# Shaping a nanobody against GrlR

The target was GrlR, a bacterial negative regulator of the type III secretion system.

Target sequence: MREGLYKVQFRTQLGDGAGVFVLCDGRILGGDSIMYFTGAYNDKDGQFTADVHAIRHTASPNNFSVFGADDIHVHLSGTTVGDSGQVIGKADEAPKVDFQAIFSRVADL

Starting nanobody, numbered sequentially along its chain: QVQLVESGGGLVQAEGSLRLSCLVSGDIDDVYIMGWYRQAPGKQREFVARIDITDKTYYADSVRGRFTISKDNSKKTLYLQMGSLQPEDTAVYYCRLISSGNYWGQGTQVTVSS

A model of the two together, with the target as the first chain:
Amino acid sequence: MREGLYKVQFRTQLGDGAGVFVLCDGRILGGDSIMYFTGAYNDKDGQFTADVHAIRHTASPNNFSVFGADDIHVHLSGTTVGDSGQVIGKADEAPKVDFQAIFSRVADL
Amino acid sequence: QVQLVESGGGLVQAEGSLRLSCLVSGDIDDVYIMGWYRQAPGKQREFVARIDITDKTYYADSVRGRFTISKDNSKKTLYLQMGSLQPEDTAVYYCRLISSGNYWGQGTQVTVSS
């Protein structure tokens, strides 16, 4: 994966969402309207992995993340082709939640 | 189809207690969030309490320390134990379940007299 700004669309049993993230120097940083996340990624021959910590950034009792929790550790794995990728994920705190996402590059750093 | 039925409302004197129940029926996904909301006359529906997917509980500031949310997964029932009730707690209380859909009960009236 080239370093850059990416858009992401994601889904679980609890709903859909979208956000943005940056890949830079082995780090992944991003967010959506509810959560921000930080972590590390690796891309090796089209095999993408990441470990992210997602934390609620904005108090809103009516809105919740697609993981259904405010502080979670998510492990992502999937494949990349060019500037696009798809992943599945699991959160340590919510192991029954099935996460999937697609992402693509939208800007240079 | 998921249905939510609240019960346990009624008339109570100030400083009294009530326990609300919300029975969930139908085909429920095994991943869901539940909570309680309330609506006083002339006001918008407001958040009261929620249990998240990790079983962590959250409360509105106005009820923290007086209300306790809990659930019994074997009975498919959500509870709200309300203590130290005040006239300002008078409202229709609604149960909410979020999964692949967003479901509300019909509500149960709680009236607190001074």
């Amino acid at each position: 994966m080239r370093e850059g700004l990416y858009k992401v669309q994601f889904r679980t049993q609890l709903g859909d969402g979208a956000g943005v993230f940056v890949l830079c120097d082995g780090r992944i940083l991003g967010g959506d309207s509810i959560m921000y996340f930080t972590g590390a990624y690796n891309d090796k021959d089209g095999q993408f992995t990441a470990d992210v910590h997602a934390i609620r950034h904005t108090a809103s009792p009516n809105n919740f993340s697609v993981f259904g929790a405010d502080d979670i550790h998510v492990h992502l794995s999937g494949t990349t082709v060019g500037d696009s990728g798809q992943v599945i994920g699991k959160a340590d705190e919510a192991p029954k939640v099935d996460f999937q996402a697609i992402f693509s590059r939208v800007a240079d750093l | 189809q998921v249905q939510l039925v609240e019960s346990g409302g009624g008339l109570v004197q100030a400083e009294g207690s009530l326990r609300l129940s919300c029975l969930v029926s139908g085909d429920i996904d095994d991943v869901y969030i539940m909570g309680w909301y309330r609506q006083a006359p002339g006001k918008q529906r407001e958040f009261v309490a929620r249990i998240d997917i990790t079983d962590k509980t959250y409360y509105a500031d106005s009820v923290r320390g007086r209300f306790t949310i809990s659930k019994d997964n074997s009975k498919k029932t959500l509870y709200l134990q309300m203590g130290s009730l005040q006239p300002e707690d008078t409202a229709v209380y609604y149960c909410r379940l979020i999964s692949s859909g967003n479901y509300w009960g019909q509500g149960t009236q709680v009236t607190v007299s001074s």

All structures and outcomes here were predicted by computation, and none was checked by experiment.

## The CDR loops facing target Leu14, Phe64 and Gly68

The first mutant of the binder had lysine in place of Asp30, asparagine in place of Asp52, threonine in place of Ile53 and alanine in place of Ile98. It ranked far lower than the starting design, which remained the baseline. Thr53 added hydrogen bonds to the backbone of target Phe67 and Gly68 but lost isoleucine's contact with Ala94, while Ala98 offered target Phe64 a much smaller side chain. The polar gains may not have repaid the lost hydrophobic surface.

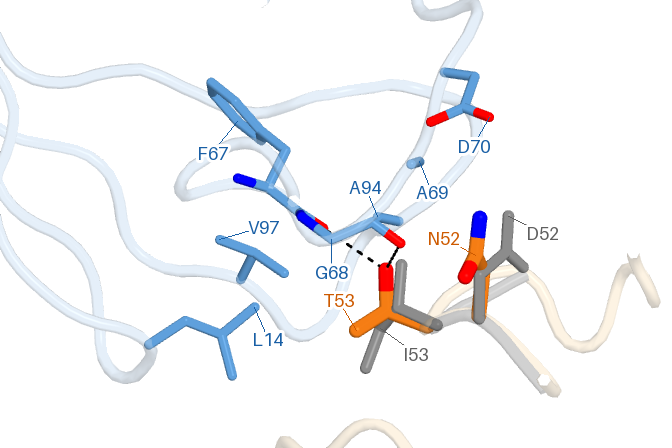
Threonine in place of Ile53 and asparagine in place of Asp52 near target Phe67, Gly68 and Ala94, with old side chains gray, new ones orange and target residues blue. Throughout, dashed lines are the polar contacts of just the one model drawn; the text goes by what most predictions agree on, which may be fewer bonds.

Asparagine in place of Ser99 was predicted to be tolerated, ranking about level with the baseline. Both side chains only grazed target Gln13 and Leu14, so there was apparently little to gain or lose. Serine was kept.

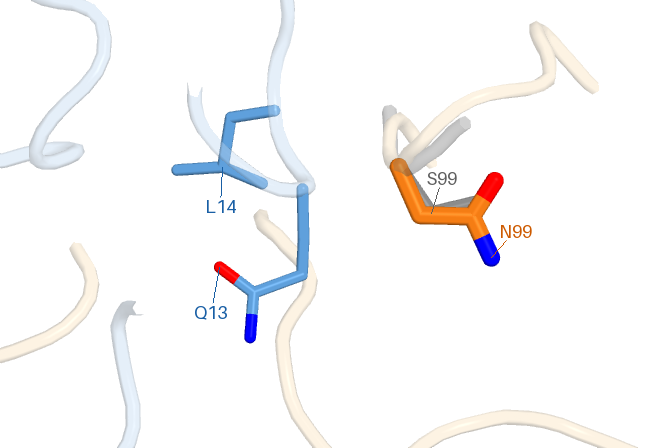
Asparagine in place of Ser99, beside target Gln13 and Leu14.

With phenylalanine in place of Tyr32, leucine in place of Ile33, serine in place of Asp52 and arginine in place of Ser99, predicted binding was weaker. Leu33 still met target Leu14, Phe64 and Gly68, and binder positions 32 and 99 stayed peripheral. The shorter Ser52 lost its contact with target Ala69, one possible cause of the decline.

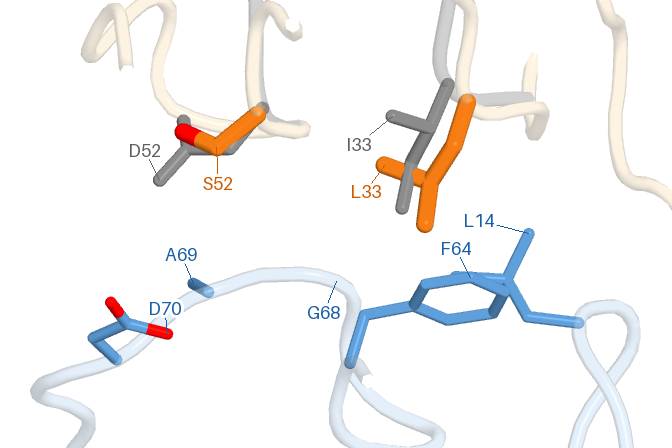
Leucine in place of Ile33 and serine in place of Asp52, near target Leu14, Phe64 and Ala69.

The next mutant combined leucine in place of Tyr32, asparagine in place of Arg50, leucine in place of Thr54 and tyrosine in place of Ile98. Predicted affinity decreased sharply. Asn50 removed a positive charge close to target Arg56, Leu54 spread across target Ala69, Glu93 and Ala94, and Tyr98 hydrogen-bonded to the backbone of target Leu14. Against these apparent gains, binder Asp52 and Ile53 lost touch with target Ala69 and Ala94, respectively. The contacts did not readily explain so large a drop.

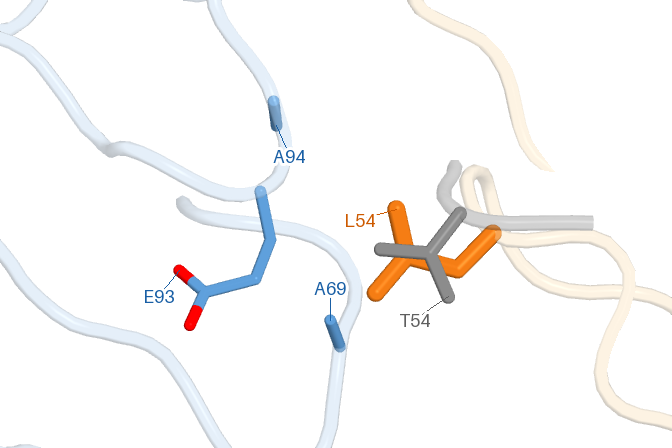
Leucine in place of Thr54, beside target Ala69, Glu93 and Ala94.

## CDR1 and CDR2 along target Gln13 and the Glu93 to Val97 loop

Isoleucine in place of Val31 was predicted to be damaging. Valine had nestled among target Gln13, Leu14, Lys96 and Val97. Isoleucine lost Val97 despite its extra carbon, and new contacts from binder Tyr37 and Arg50 did not compensate. The site probably had too little room for the larger branched side chain.

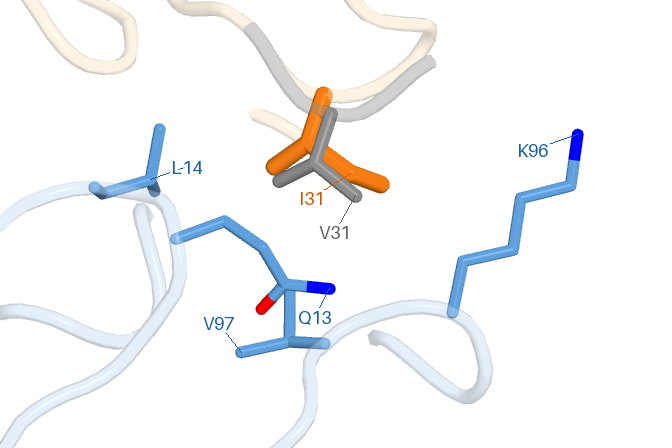
Isoleucine in place of Val31, among target Gln13, Leu14, Lys96 and Val97.

When isoleucine in place of Val31 was paired with tyrosine in place of Asp52, the mutant ranked far lower than the baseline. It could not be placed reliably on GrlR, so its contacts were unknown. Since Ile31 alone had cost less, tyrosine probably added to the harm, perhaps by crowding the spot where aspartate had touched target Ala69.

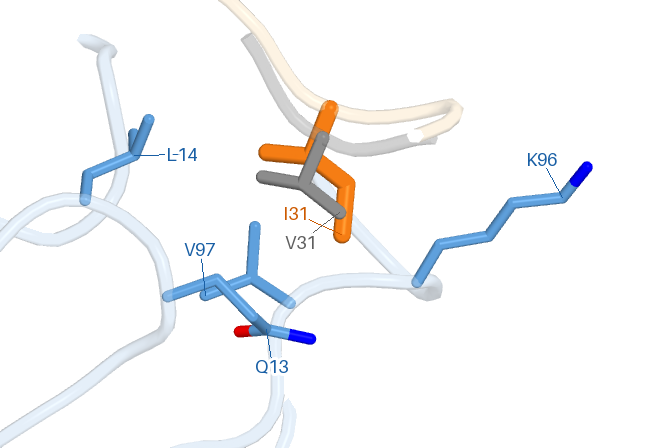
Isoleucine in place of Val31 in the double mutant, with target Gln13, Leu14, Lys96 and Val97.

Histidine in place of Thr54, together with tyrosine in place of Ser99, weakened predicted binding. Where threonine had rested against target Glu93, histidine hydrogen-bonded to that residue's backbone and touched Ala94. Tyr99 stayed at the margin. Among several shifts elsewhere, binder Ile53 lost its backbone hydrogen bond to target Gly68, suggesting that CDR2 had given up a useful anchor.

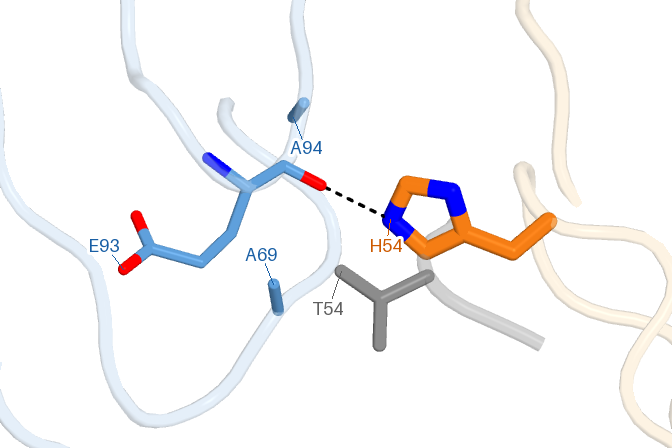
Histidine in place of Thr54, near target Ala69, Glu93 and Ala94.

Alanine in place of Val31 increased predicted affinity, and this mutant became the baseline. Alanine gave up target Leu14 but kept Gln13, Lys96 and Val97. Meanwhile, binder Asp29 gained packing and a hydrogen bond with target Gln13, and binder Ile53 reached target Val97. Trimming one side chain seemed to let its neighbours settle closer, a reason to look beyond the changed residue.

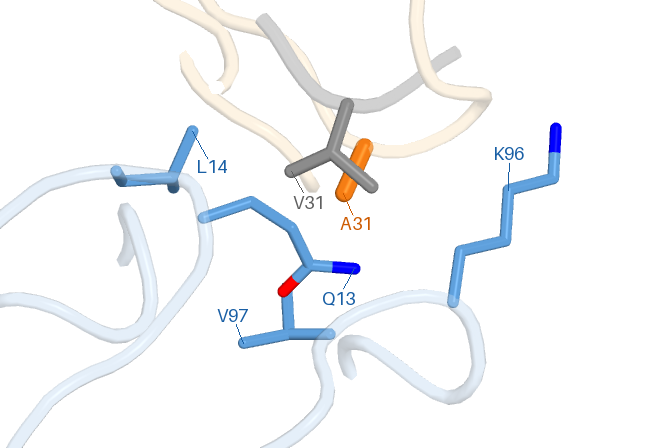
Alanine in place of Val31, among target Gln13, Leu14, Lys96 and Val97.

## The surface around target Gln13 and Leu14

Asparagine in place of Ser99 was tried again, now alongside Ala31, and ranked lower. Position 99 still only brushed target Gln13 and Leu14, but binder Asp29 lost its hold on Gln13, and Ala31 parted from target Val97. A previously tolerated change may have become costly because the baseline now had different contacts to disturb.

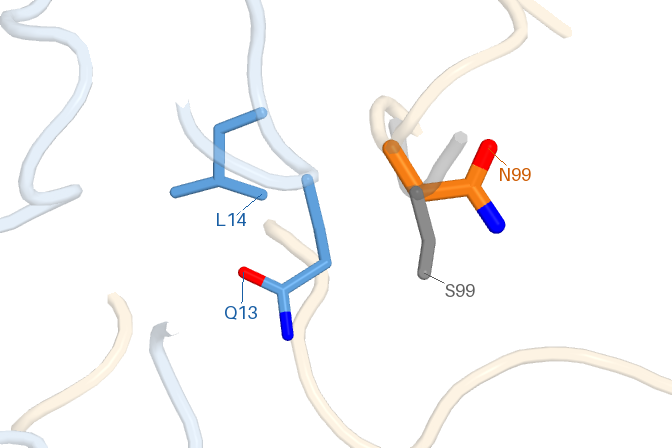
Asparagine in place of Ser99 in the Ala31 binder, beside target Gln13 and Leu14.

Another mutant carried arginine in place of Tyr32, leucine in place of both Arg50 and Ile53, and phenylalanine in place of Ile98. Predicted binding was far weaker, and no dependable arrangement of the complex emerged. In the baseline, Arg50 had hydrogen-bonded to the backbone of target Pro61, Ile53 had fitted against target Gly68, Ala94 and Val97, and Ile98 had covered target Leu14 and Phe64. With all these altered together, no single change could be blamed.

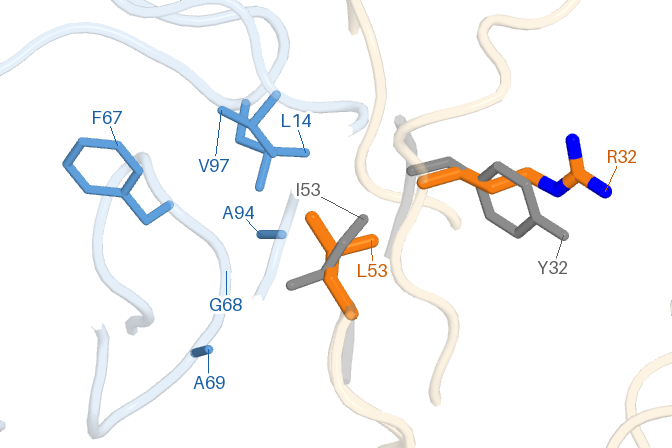
Leucine in place of Ile53 and arginine in place of Tyr32, with target Leu14, Gly68, Ala94 and Val97.

Glutamine in place of both Asp30 and Tyr32 decreased predicted affinity. Position 30 still lay against target Lys96 and position 32 still skimmed target Leu14, so the contacts offered no clear explanation. Removing a negative charge beside the lysine may have contributed.

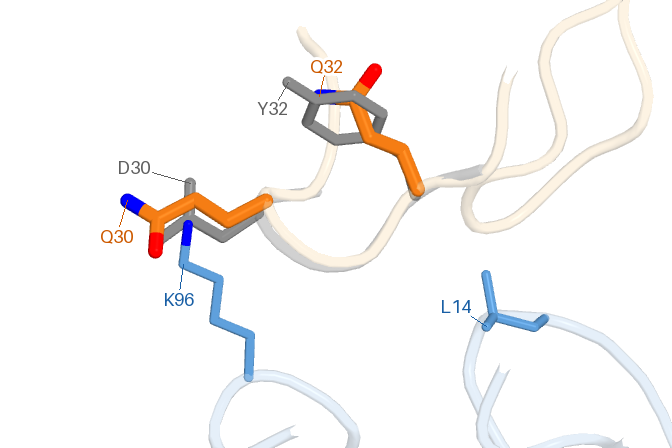
Glutamine in place of Asp30 and Tyr32, near target Leu14 and Lys96.

The mutant with phenylalanine in place of Ile33 ranked lower. The ring met the same target residues, Leu14, Phe64 and Gly68, but binder Asp29 lost its hydrogen bond to target Gln13, and binder Ile53 drew away from target Ala94 and Val97. The rigid, bulkier side chain probably acted as a wedge.

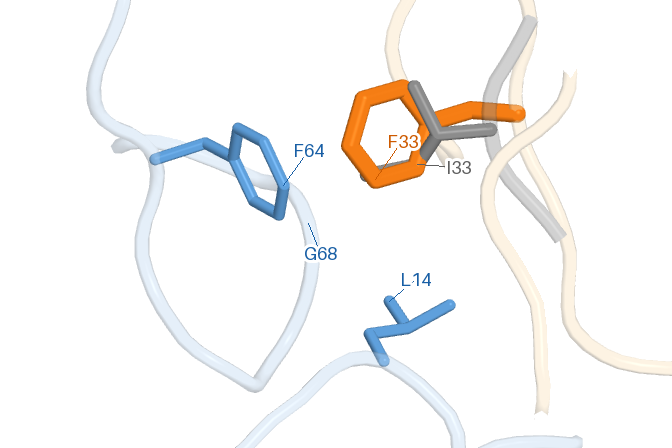
Phenylalanine in place of Ile33, against target Leu14, Phe64 and Gly68.

Methionine in place of Tyr59 and tyrosine in place of Ser100 were together predicted to be advantageous, and both entered the baseline. Tyr100 preserved serine's backbone hydrogen bond with target Gln13 and added packing against that residue, as a broad aromatic ring can. Neither residue at binder position 59 made lasting contact with GrlR, so Tyr100 was the likelier source of the gain, although it was not tested alone.

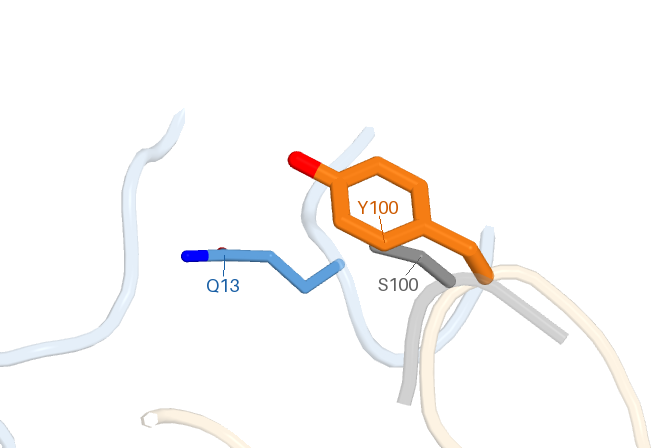
Tyrosine in place of Ser100, beside target Gln13.

Next came leucine in place of Asp29, valine in place of Ala31, and methionine in place of both Ile33 and Ile53. Predicted binding was stronger, and all four changes were carried forward. Leu29 gave up the hydrogen bond to target Gln13, and Val31 traded target Val97 for Leu14. Met33 kept only target Phe64, while Met53 exchanged target Ala94 and Val97 for Leu14 and retained the backbone bond to Gly68.

Elsewhere, binder Asp30 left target Lys96, Phe47 reached target Asn62, and Arg50 hydrogen-bonded to the backbone of target Asn63. The flexible methionines may have let the nanobody settle toward that loop, in a fit that could accommodate valine at position 31.

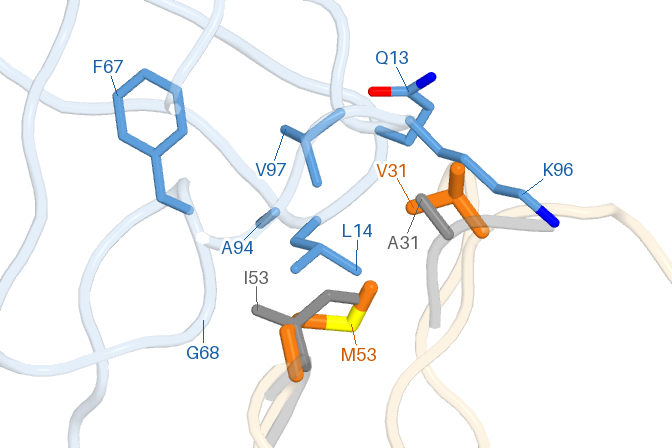
Methionine in place of Ile53 and valine in place of Ala31, near target Gln13, Leu14, Gly68 and Lys96.

## CDR2 at target Gly68 and Asp70, and CDR3 at target Gln13

Tryptophan in place of Asp52, valine in place of Thr54, serine in place of Tyr58 and phenylalanine in place of Tyr100 were jointly predicted to be severely damaging. The binding geometry was too uncertain to interpret. Tryptophan may have been too large beside target Gly68, and serine was probably too short to reproduce the hydrogen bond and packing of Tyr58 with target Asp70.

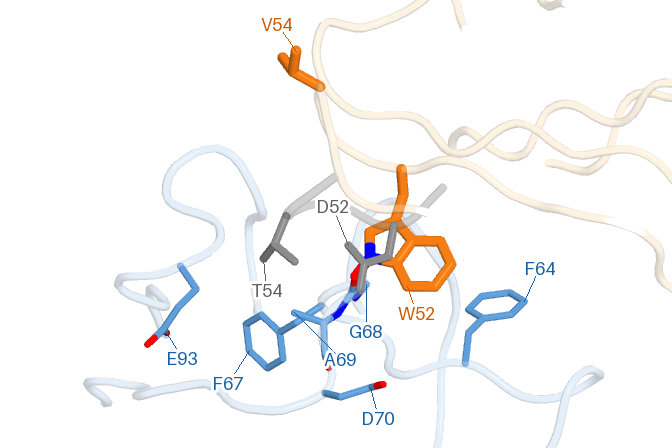
Tryptophan in place of Asp52 and valine in place of Thr54, with target Gly68, Asp70 and Glu93.

With tyrosine in place of both Met53 and Lys56, aspartate in place of Tyr58 and tryptophan in place of Tyr100, predicted affinity decreased greatly. No trustworthy complex was obtained. Judging from the baseline, Asp58 would have brought a negative charge toward target Asp70, and a ring at position 53 might have strained the backbone pairing with target Gly68.

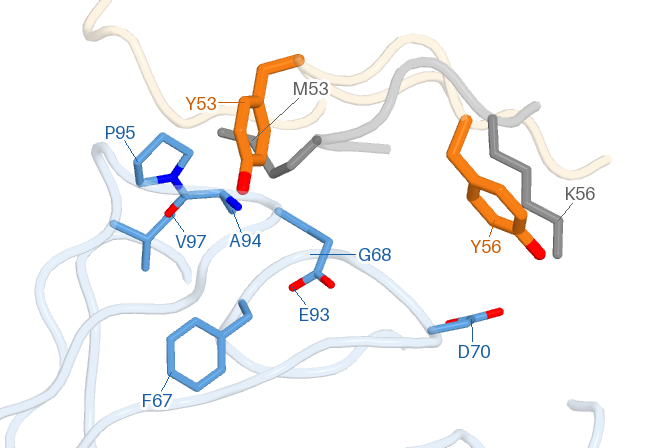
Tyrosine in place of Met53 and Lys56, overlaid on the baseline's pose near target Gly68, Asp70 and Ala94.

A mutant with arginine in place of both Thr54 and Lys56, tryptophan in place of Tyr100 and tyrosine in place of Gly101 ranked far lower. Binder Thr54 had touched target Glu93 and Lys56 had just reached target Asp70, so arginines might have seemed complementary, yet the mutant had no well-defined position on GrlR. Added bulk or the loss of glycine's flexibility in CDR3 could have been responsible.

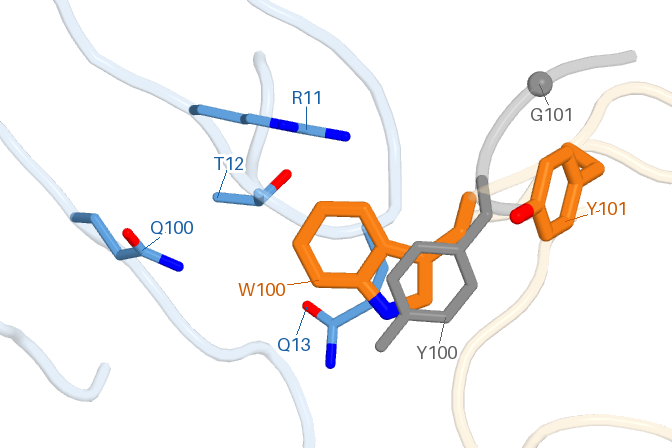
Tryptophan in place of Tyr100 and tyrosine in place of Gly101, with target Arg11, Thr12 and Gln13.

Isoleucine in place of Met33, valine in place of Met53, tyrosine in place of Met59 and glycine in place of Tyr100 made predicted binding much weaker. Ile33 regained target Leu14 and Gly68, but Val53 fell short of Leu14, and Gly100 had no side chain to lay against target Gln13. Binder Phe47 and Arg50 also lost their links to target Asn62 and Asn63. The backbone hydrogen bonds at positions 53 and 100 survived, suggesting that they were not enough without the surrounding packing.

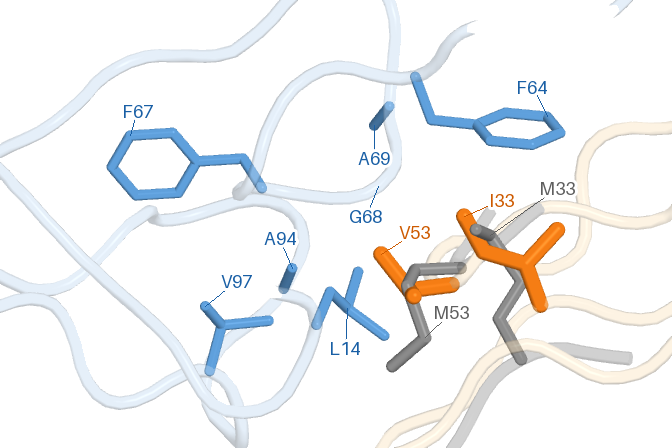
Valine in place of Met53 and isoleucine in place of Met33, near target Leu14, Phe64 and Gly68.

## The whole interface

The best design overall carried Leu29, Met33, Met53, Met59 and Tyr100, with position 31 back at its original valine. It ranked far higher than the starting nanobody, and its interface was predicted with confidence.

Its sequence: QVQLVESGGGLVQAEGSLRLSCLVSGDILDVYMMGWYRQAPGKQREFVARIDMTDKTYMADSVRGRFTISKDNSKKTLYLQMGSLQPEDTAVYYCRLISYGNYWGQGTQVTVSS

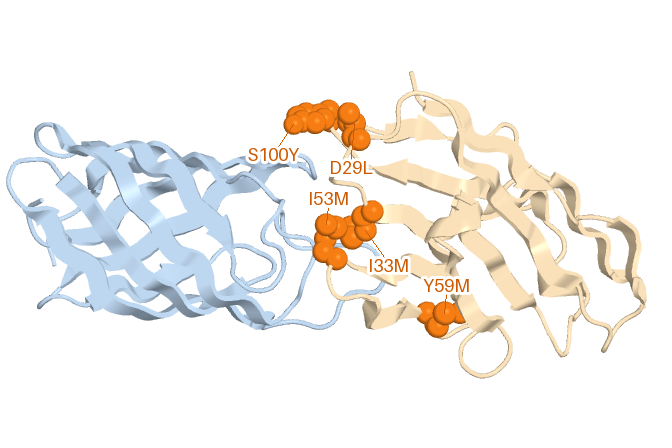
The whole complex, with GrlR pale blue, the nanobody pale orange and side chains that differ from the start as orange spheres.

The predictions favored a binder that covered target Leu14 and Phe64 with nonaromatic hydrophobic side chains: Val31, Met33, Met53 and Ile98. Position 31 suited alanine or valine depending on its neighbours, and the methionines were supported only as part of a group of changes. Backbone hydrogen bonds joined binder position 53 to target Gly68 and position 100 to target Gln13, where tyrosine added packing.

Around this centre, the favored design kept compact Asp52 and Thr54 against target Gly68 and Glu93, and Tyr58 as a hydrogen-bond partner for target Asp70. Binder Tyr37, Phe47 and Arg50 held the target loop from Pro61 to Asn63, despite the like charge of target Arg56 near Arg50.

The predictions disfavored isoleucine at binder position 31 and phenylalanine at 33, and no mutant altered at 99 ranked higher. Combinations that put aromatic rings at 52, 53 or 98, or replaced Arg50 or Tyr58, ranked far lower, although those changes were never isolated. Overall, the predictions favored added packing that left the backbone anchors intact.